Mutations in a minibinder against a kelch-motif protein from Mercenaria mercenaria

A tryptophan in a loop near the start of the chain is the landmark of this site, offering a broad aromatic ring beside a set of strands rich in valine. The target is the Rab9 effector protein with kelch motifs-like from Mercenaria mercenaria, possibly a single domain of it, and the binder is a 70-residue minibinder. Every structure and outcome here reflects a computer model's reading of the interface, and none comes from an experiment.

Target: MEVKGQWPAARSFHTTTGVGKRVVVMGGRGQDNNHLADFHIFDTETKEWLQPNVSGDIPEARGQHSVAVVGDQLVLYGGSSEINQEIMICQKFHGDTYVLRLADVLKGKAEPVDTNGTGS

Starting binder: LRFRMELFLVPLNKGFPGYLLVVRVIDEETGEEKDQVFAASFSKNTSKKEIERIKRSLLRQGRRFIRRNQ

Predicted structure:
């Protein structure tokens, strides 16, 4: 019922993918018609939006892409971006593929920076 | 039985009406080790008929998961 954490911004054409007890929301197009490059994890056990701290190459902002679980990986493919707002047609189409290990999704909660301030 | 299913709504966006519909398959025997969710989103403007179609699709995915993981 009550949901904690930093909520995703309003969006459409994003993906939602279940991984264990978590839902991954990736990309999409925001209310200003700019495409989004972020992703968010909702933990259905704790009812909390998590802010993953994932290293590596981040997919360029996009929507209408595909995401699937393949083996131990979450695979993002394709999509489009750079909408022409007069005609509402995207003008850039992506042919790249990105992978993320499922273990990283299940552990993707960022640690607070303040824990390092205790005396290292 | 080993598995149980829950269905619930989650607000997707604060202040803007979007929703996440979730089917959670709960593993009652292995301490939730095989828990799995299936999810889709919709807006408040989505018709009741389309929401029901989404619900049926998610439940079907949950049942398939249970069959594969007996």
């Amino acid at each position: 019922m009550e949901v904690k954490g930093q909520w995703p911004a309003a969006r459409s054409f994003h993906t939602t993918t279940g991984v264990g007890k978590r839902v991954v929301v990736m990309g999409g197009r925001g209310q200003d018609n700019n495409h989004l490059a972020d992703f968010h994890i909702f933990d259905t056990e704790t009812k909390e939006w998590l802010q993953p701290n994932v290293s590596g190459d981040i997919p360029e902002a996009r929507g209408q892409h595909s995401v699937a679980v393949v083996g131990d990986q979450l695979v993002l493919y394709g999509g489009s971006s750079e909408i022409n707002q007069e005609i509402m047609i995207c003008q850039k189409f992506h042919g790249d593929t990105y992978v993320l290990r499922l273990a990283d999704v299940l552990k993707g909660k960022a640690e607070p920076v303040d824990t390092n301030g205790t005396g290292s | 039985l080993r598995f149980r299913m829950e269905l619930f709504l989650v607000p997707l966006n604060k202040g803007f009406p979007g929703y996440l519909l979730v089917v959670r398959v709960i593993d009652e025997e292995t301490g939730e080790e095989k828990d799995q969710v299936f999810a889709a989103s919709f807006s408040k403007n989505t018709s009741k008929k389309e929401i029901e179609r989404i619900k049926r699709s998610l439940l079907r995915q949950g049942r398939r998961f249970i069959r594969r993981n007996q």

Each step mutates the current lead, initially the starting binder, and is compared with it. Residues belong to the binder unless identified as the target's.

Step 1. Two loop residues change, Lys34 to Glu and Gln36 to Gly. Lys34 has no stable partner, while Gln36 hydrogen-bonds to the backbone of target Gly18 and Gly20. The modelled interaction gets weaker, and the pair is dropped. Glu34 finds no partner either, Gly36 only grazes target Gly20, and Arg24 loses its hydrogen bond to target Thr44. Giving up these bonds without replacement may explain the decline.

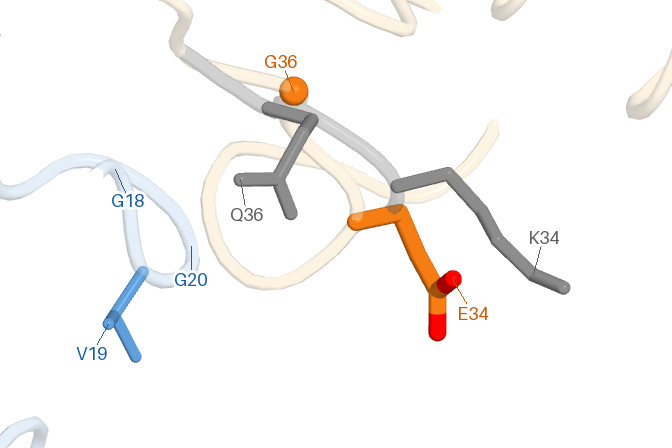
Gln36 to Gly and Lys34 to Glu with target Gly18, Val19 and Gly20; in the close-ups, old side chains are gray, new ones orange and target residues blue. The close-ups each come from a single predicted structure, whose polar contacts are dashed; the text counts only contacts that most of the models share.

Step 2. The mutations are Lys14 to Tyr and Ala39 to Tyr. Lys14, in a loop, leans on target Trp7; Ala39, in the third strand, touches target Val23 and makes a backbone hydrogen bond to target Thr16. The modelled interaction is far weaker, with no reliable placement of the binder. A ring may not fit where a methyl group meets the target's strands, though Tyr14 could share responsibility.

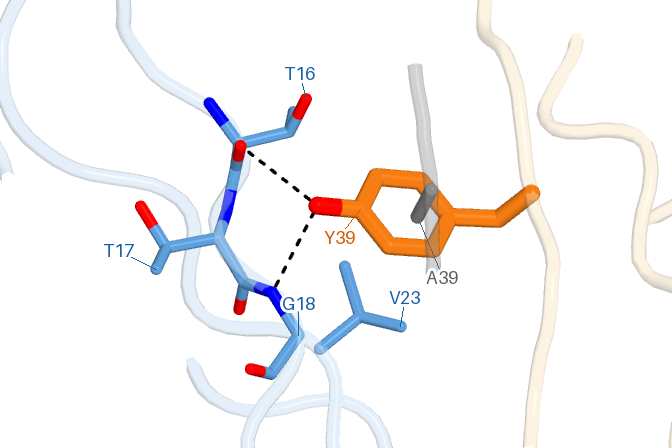
Ala39 to Tyr with target Thr16, Thr17, Gly18 and Val23.

Step 3. This step combines Leu12 to Ile, Gln36 to Phe, Val37 to Asn and Ala39 to Val. Leu12 rests on target Trp49, while the other three line the target's strands, Val37 against Gly18, Lys21, Arg22 and Thr44 of the target. A large weakening of the modelled interaction follows, and the binder's position becomes uncertain. Asn37 puts a polar amide into a packed site and Val39 adds bulk, either of which could disturb the fit.

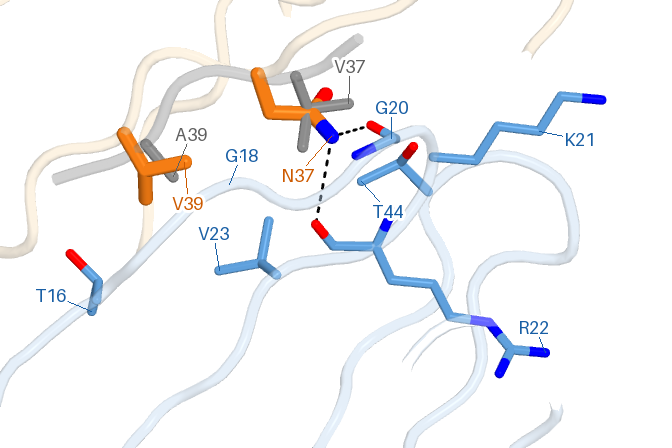
Val37 to Asn and Ala39 to Val with target Thr16, Gly18, Gly20, Lys21, Arg22, Val23 and Thr44.

Step 4. Lys14 to Ala shortens a neighbour of target Trp7, and Val22 to Ser alters a second-strand residue that brushes target Thr44. Together they weaken the modelled interaction and are not kept. Ala14 still reaches the tryptophan and Ser22 grazes target Val23, but hydrogen bonds from Gln36 to target Gly18 and from Ala39 to target Thr16 disappear. Serine favors strands less than valine does, so the binder's sheet may be less well supported.

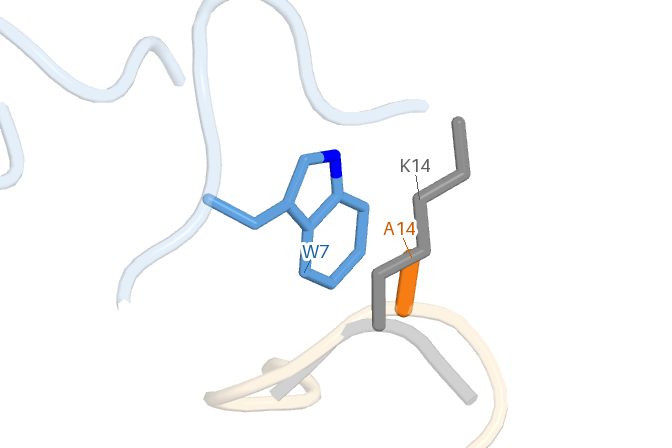
Lys14 to Ala with target Trp7.

Step 5. Lys14 to Glu reverses the charge beside target Trp7, and Asp35 to Leu replaces a loop residue in faint contact with target Gly20 and Lys21. The modelled interaction is essentially unchanged, so the current lead stands. Glu14 stays against the ring, and Leu35 settles on target Lys21. Unless the effects cancel, neither original charge seems important in this pose.

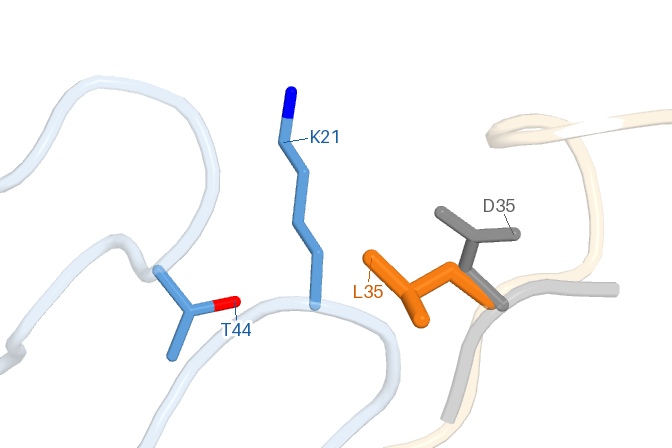
Asp35 to Leu with target Lys21 and Thr44.

Step 6. Both mutations lie in the third strand: Ala39 to Thr, next to target Thr16 and Val23, and Ser41 to Leu, where the serine hydrogen-bonds to target His14. The modelled interaction weakens sharply, leaving no dependable bound arrangement. Leucine has no hydroxyl to offer the histidine, and both replacements are larger, suggesting that this face has little spare room.

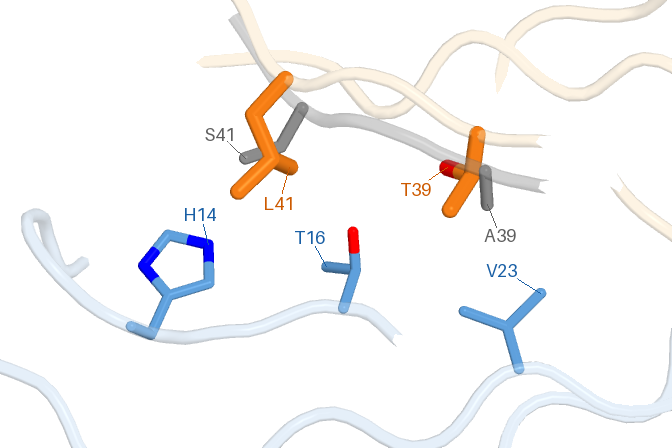
Ala39 to Thr and Ser41 to Leu with target His14, Thr16 and Val23.

Step 7. Phe8 to Gln and Leu20 to Lys exchange hydrophobic side chains for polar ones. Phe8, in the first strand, lies against target Thr44 and Lys47; Leu20, in the second, meets target Thr16, Val23 and Trp49. The result is a much weaker modelled interaction without a trustworthy pose. Burying a lysine charge on this largely nonpolar patch is a plausible cause, although the mutations are not separated.

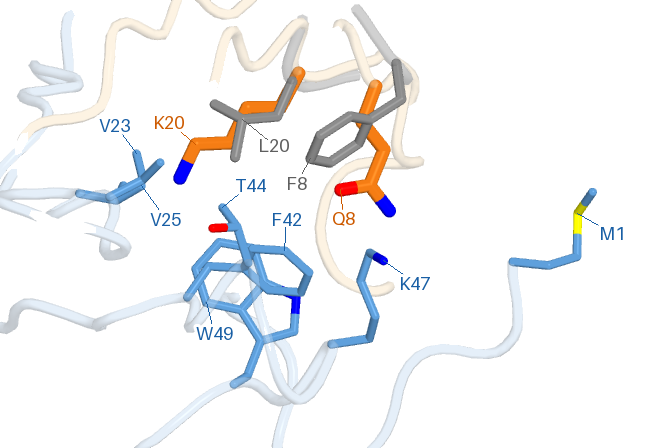
Leu20 to Lys and Phe8 to Gln with target Met1, Val23, Val25, Phe42, Thr44, Lys47 and Trp49.

Step 8. The changes are Leu12 to Val, Lys14 to Gln, Leu20 to Tyr and Gln36 to Ile. Both leucines touch target Trp49, Lys14 touches target Trp7, and Gln36 bonds to the target's backbone. Here the modelled interaction becomes much weaker, and no convincing complex forms. Tyrosine may be too large and rigid for position 20, while isoleucine cannot supply the side-chain hydrogen bonds of Gln36.

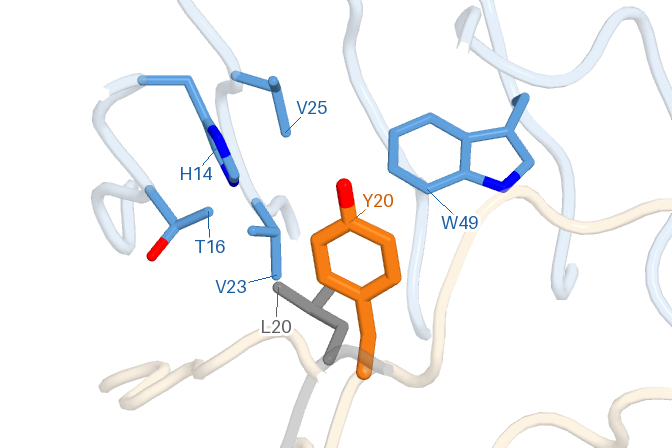
Leu20 to Tyr with target His14, Thr16, Val23, Val25 and Trp49.

Step 9. Phe8 to Ala removes the ring from target Thr44 and Lys47, and Glu32 to Leu removes a loop's salt bridge to target Lys21, along with a charge close to target Glu45. The modelled interaction holds about level, and the current lead is retained. Both new residues make only glancing contacts. The ring thus appears dispensable in this pose, pointing toward Lys20 in step 7, and the salt bridge may have been offset by repulsion from the neighbouring glutamate.

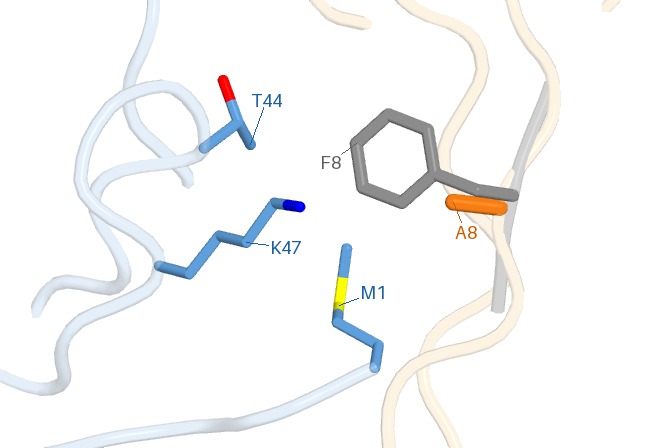
Phe8 to Ala with target Met1, Thr44 and Lys47.

Step 10. Phe3 to Leu affects a first-strand residue with no lasting target contact, and Val10 to Ala trims a loop residue resting on target Phe42. The modelled interaction gets stronger, and this design becomes the current lead. Ala10 keeps the contact and Pro11 gains one with target Val3, although Leu20 leaves target Thr16 and Val23. A smaller residue may let the loop seat more easily, but an indirect effect of Leu3 is also possible.

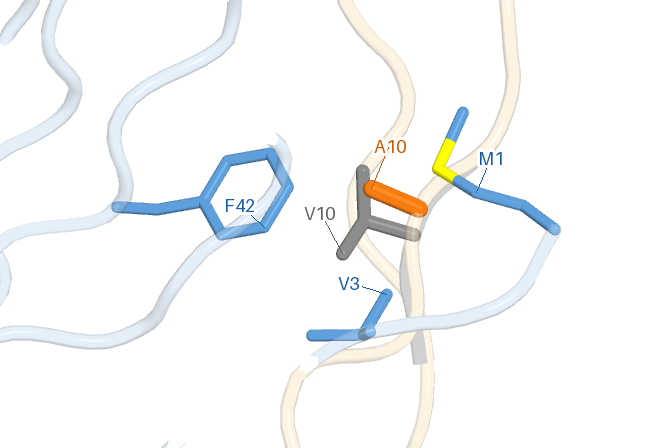
Val10 to Ala with target Met1, Val3 and Phe42.

Step 11. Arg4 to His changes another first-strand residue away from the target, while Leu12 to Gly removes a loop side chain lying on target Pro8 and Trp49. These strengthen the modelled interaction, and both are carried forward. Neither new residue contacts the target consistently, but the binder shifts: Ala10 moves onto target Trp7, Phe8 reaches target Val3, and Glu6 forms a salt bridge with target Lys47. Glycine's flexibility may allow the loop to refit around the tryptophan.

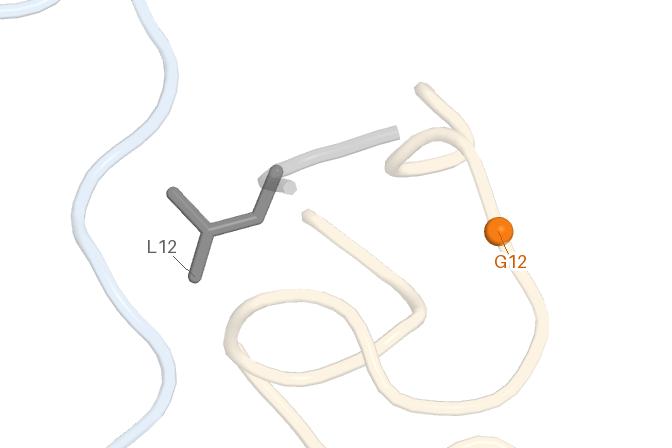
Leu12 to Gly, with no target residue near enough to be drawn.

Step 12. The mutations are Arg24 to Thr, Ile26 to Glu, Glu28 to Asp and Gln36 to Gly. Arg24, in the second strand, hydrogen-bonds to target Thr44 but sits near the like charge of target Lys47. Gln36 bonds to target Gly18, and the other two have no regular partner. The modelled interaction grows stronger, making this the current lead. Thr24 stays against target Thr44, Gly36 takes over the backbone bond to target Gly20 from Val37, and Glu33 hydrogen-bonds to target Lys21 and Thr44. Relief of charge repulsion may help, and the new bonds could explain why Gly36 is accommodated here, unlike in step 1.

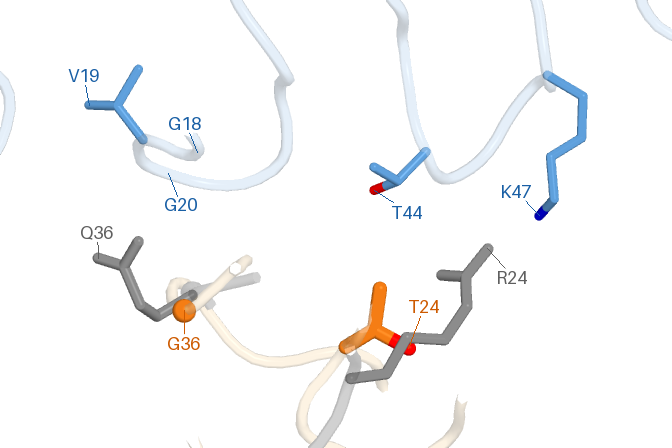
Arg24 to Thr and Gln36 to Gly with target Gly18, Val19, Gly20, Thr44 and Lys47.

Step 13. This step makes Leu9 to Ala, Pro11 to Met, Phe16 to Leu and Lys34 to Glu. Leu9 and Lys34 are peripheral, Pro11 rests on target Trp7, and the loop residue Phe16 now nestles among target Trp7, Pro8, Arg11, His14 and Val25. The modelled interaction comes out far weaker. Leu16 holds no steady contact, and Met11 moves to target Pro8 and Arg11. Losing the flat ring from that pocket is a likely contributor.

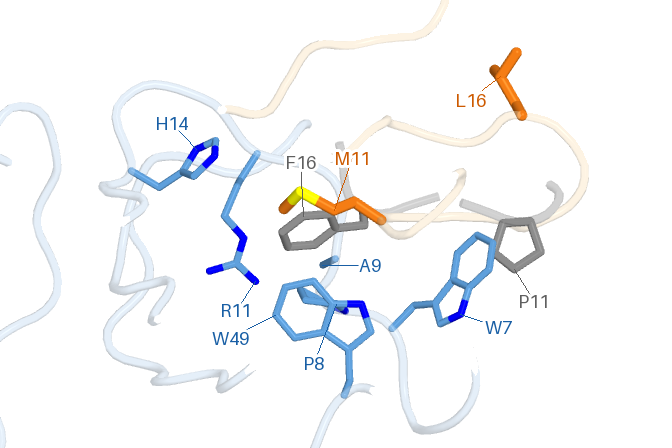
Phe16 to Leu and Pro11 to Met with target Trp7, Pro8, Ala9, Arg11, His14 and Trp49.

Step 14. Leu1 to Arg, Lys14 to Asp, Phe16 to Tyr and Asp35 to Ser enter together. Leu1 is free of the target, Lys14 skims target Ala10, Phe16 occupies its pocket, and Asp35 lies against target Lys21. The modelled interaction loses much of its strength. Tyr16 packs only against target Ala10 and Arg11, and Ser35 lets go of the lysine. The pocket may have no room or partner for an added hydroxyl.

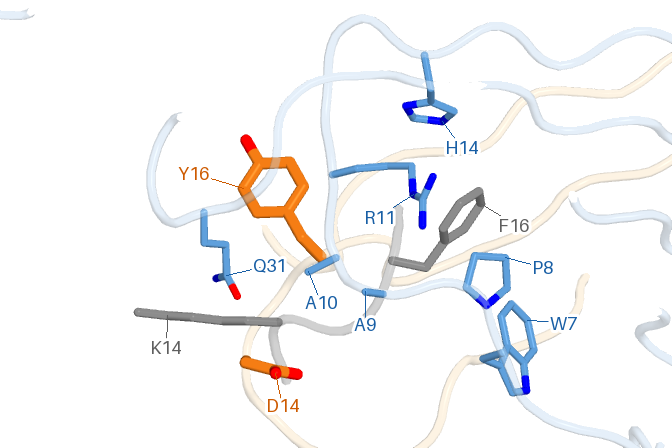
Phe16 to Tyr and Lys14 to Asp with target Trp7, Pro8, Ala9, Ala10, Arg11, His14 and Gln31.

Step 15. The set is Leu9 to Arg, Ala10 to Leu, Phe16 to Tyr and Gly36 to Gln. The first three all touch target Trp7, Leu9 only lightly, and Gly36 pairs with the backbone of target Gly20. A far weaker modelled interaction results. The binder shifts, Leu10 lands on target Pro8 and Trp49, Tyr16 disengages, and Phe8 and Leu20 both leave target Trp7. Extra bulk at positions 10 and 16 may break up the cluster around the ring.

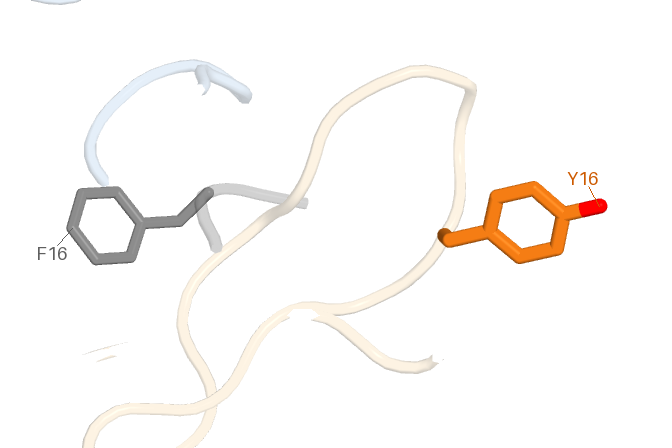
Phe16 to Tyr, with no target residue within drawing distance.

Step 16. Ala10 to Val and Pro11 to Glu alter adjacent loop residues that both rest on target Trp7. The modelled interaction weakens greatly. Val10 keeps its contact, but Glu11 hardly reaches the ring, and Thr24 and Glu33 lose interactions with target Thr44. Proline offers a nonpolar surface and a constrained backbone, and losing both may loosen the loop, with the larger valine possibly adding strain.

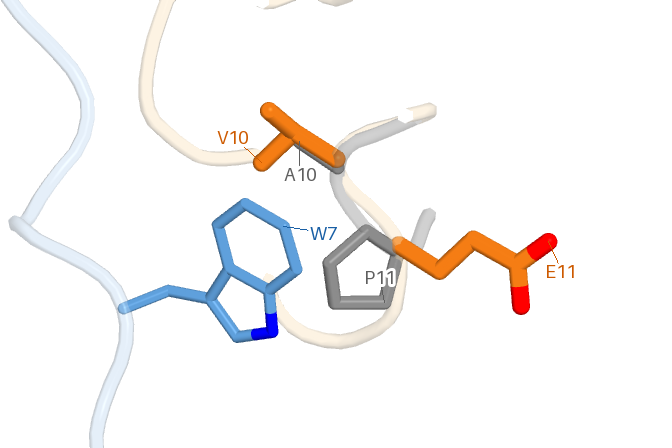
Ala10 to Val and Pro11 to Glu with target Trp7.

Step 17. The mutations are Ala10 to Met, Leu20 to Gln, Val37 to Thr and Ala39 to Ser. Ala10 touches target Trp7; Leu20 now meets target Trp7, Phe42 and Trp49; Val37 and Ala39 lie along the target's strands and adjoining loops. Much weaker is again the verdict on the modelled interaction, and the binder cannot be placed with confidence. Polar groups at three packed nonpolar positions probably carry a cost of shedding water, though Met10 may also crowd the loop.

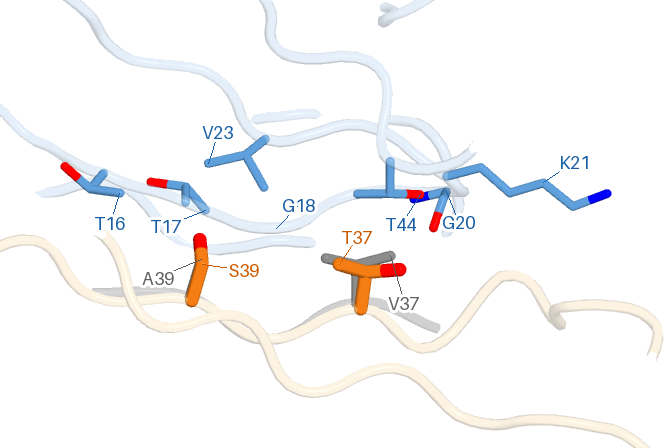
Val37 to Thr and Ala39 to Ser with target Thr16, Thr17, Gly18, Gly20, Lys21, Val23 and Thr44.

Step 18. Ala10 to Pro, Thr24 to Val, Asp35 to Glu and Gly36 to Val replace residues that meet target Trp7, Thr44, Lys21 and Gly20, respectively. The modelled interaction becomes considerably weaker. Val36 keeps the backbone bond and adds packing against target Gly18, Lys21, Val23 and Thr44, but Val24 loses contact, Leu20 leaves target Trp7, and Glu33 loses its bond to target Thr44. The valine may gain its contacts by displacing its neighbours, although no single cause is isolated.

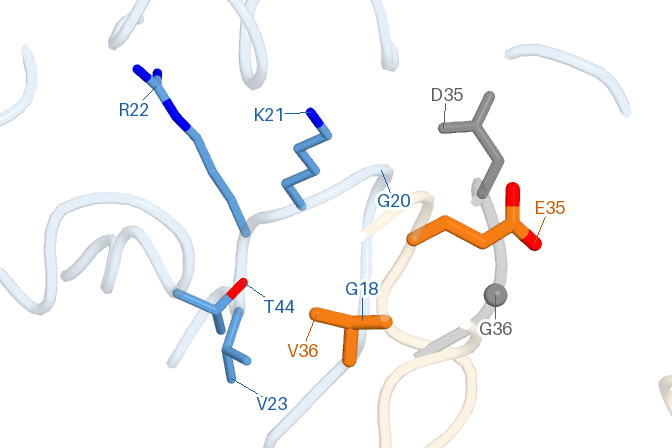
Gly36 to Val and Asp35 to Glu with target Gly18, Gly20, Lys21, Arg22, Val23 and Thr44.

The best design overall is that of step 12, which also carries the mutations of steps 10 and 11. Its interface is predicted with confidence, and its modelled interaction is far stronger than that of the starting binder.

Final binder: LRLHMELFLAPGNKGFPGYLLVVTVEDDETGEEKDGVFAASFSKNTSKKEIERIKRSLLRQGRRFIRRNQ

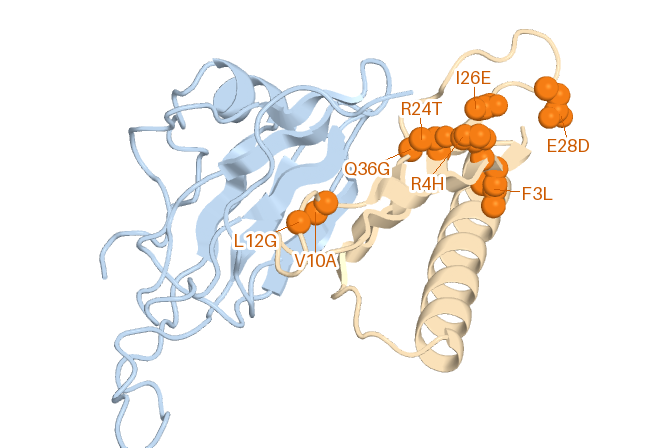
The final complex, with the target pale blue, the binder pale orange and side chains that differ from the start shown as orange spheres.

The predictions favor a nonpolar cluster around target Trp7, formed by Phe8, Ala10, Pro11, Phe16 and Leu20. They prefer phenylalanine at position 16, in the pocket beside target Arg11 and His14, and leucine at position 20, against target Phe42 and Trp49. The loop fares best with a small Ala10, a rigid Pro11 and a flexible Gly12.

Along the target's strands, they favor compact residues: Val37 and Ala39 for packing, and Ser41 for hydrogen bonds to target His14 and Thr16. Near target Thr44 and Gly20, the preferred combination is a neutral Thr24, a hydrogen-bonding Glu33 and the backbone pairing of Gly36. The changes to avoid are bulk at positions 10 and 39, polar groups at 20, 37 and 39, and leucine or tyrosine at 16. Since every step combines mutations, these preferences are inferences from recurring patterns in the predictions.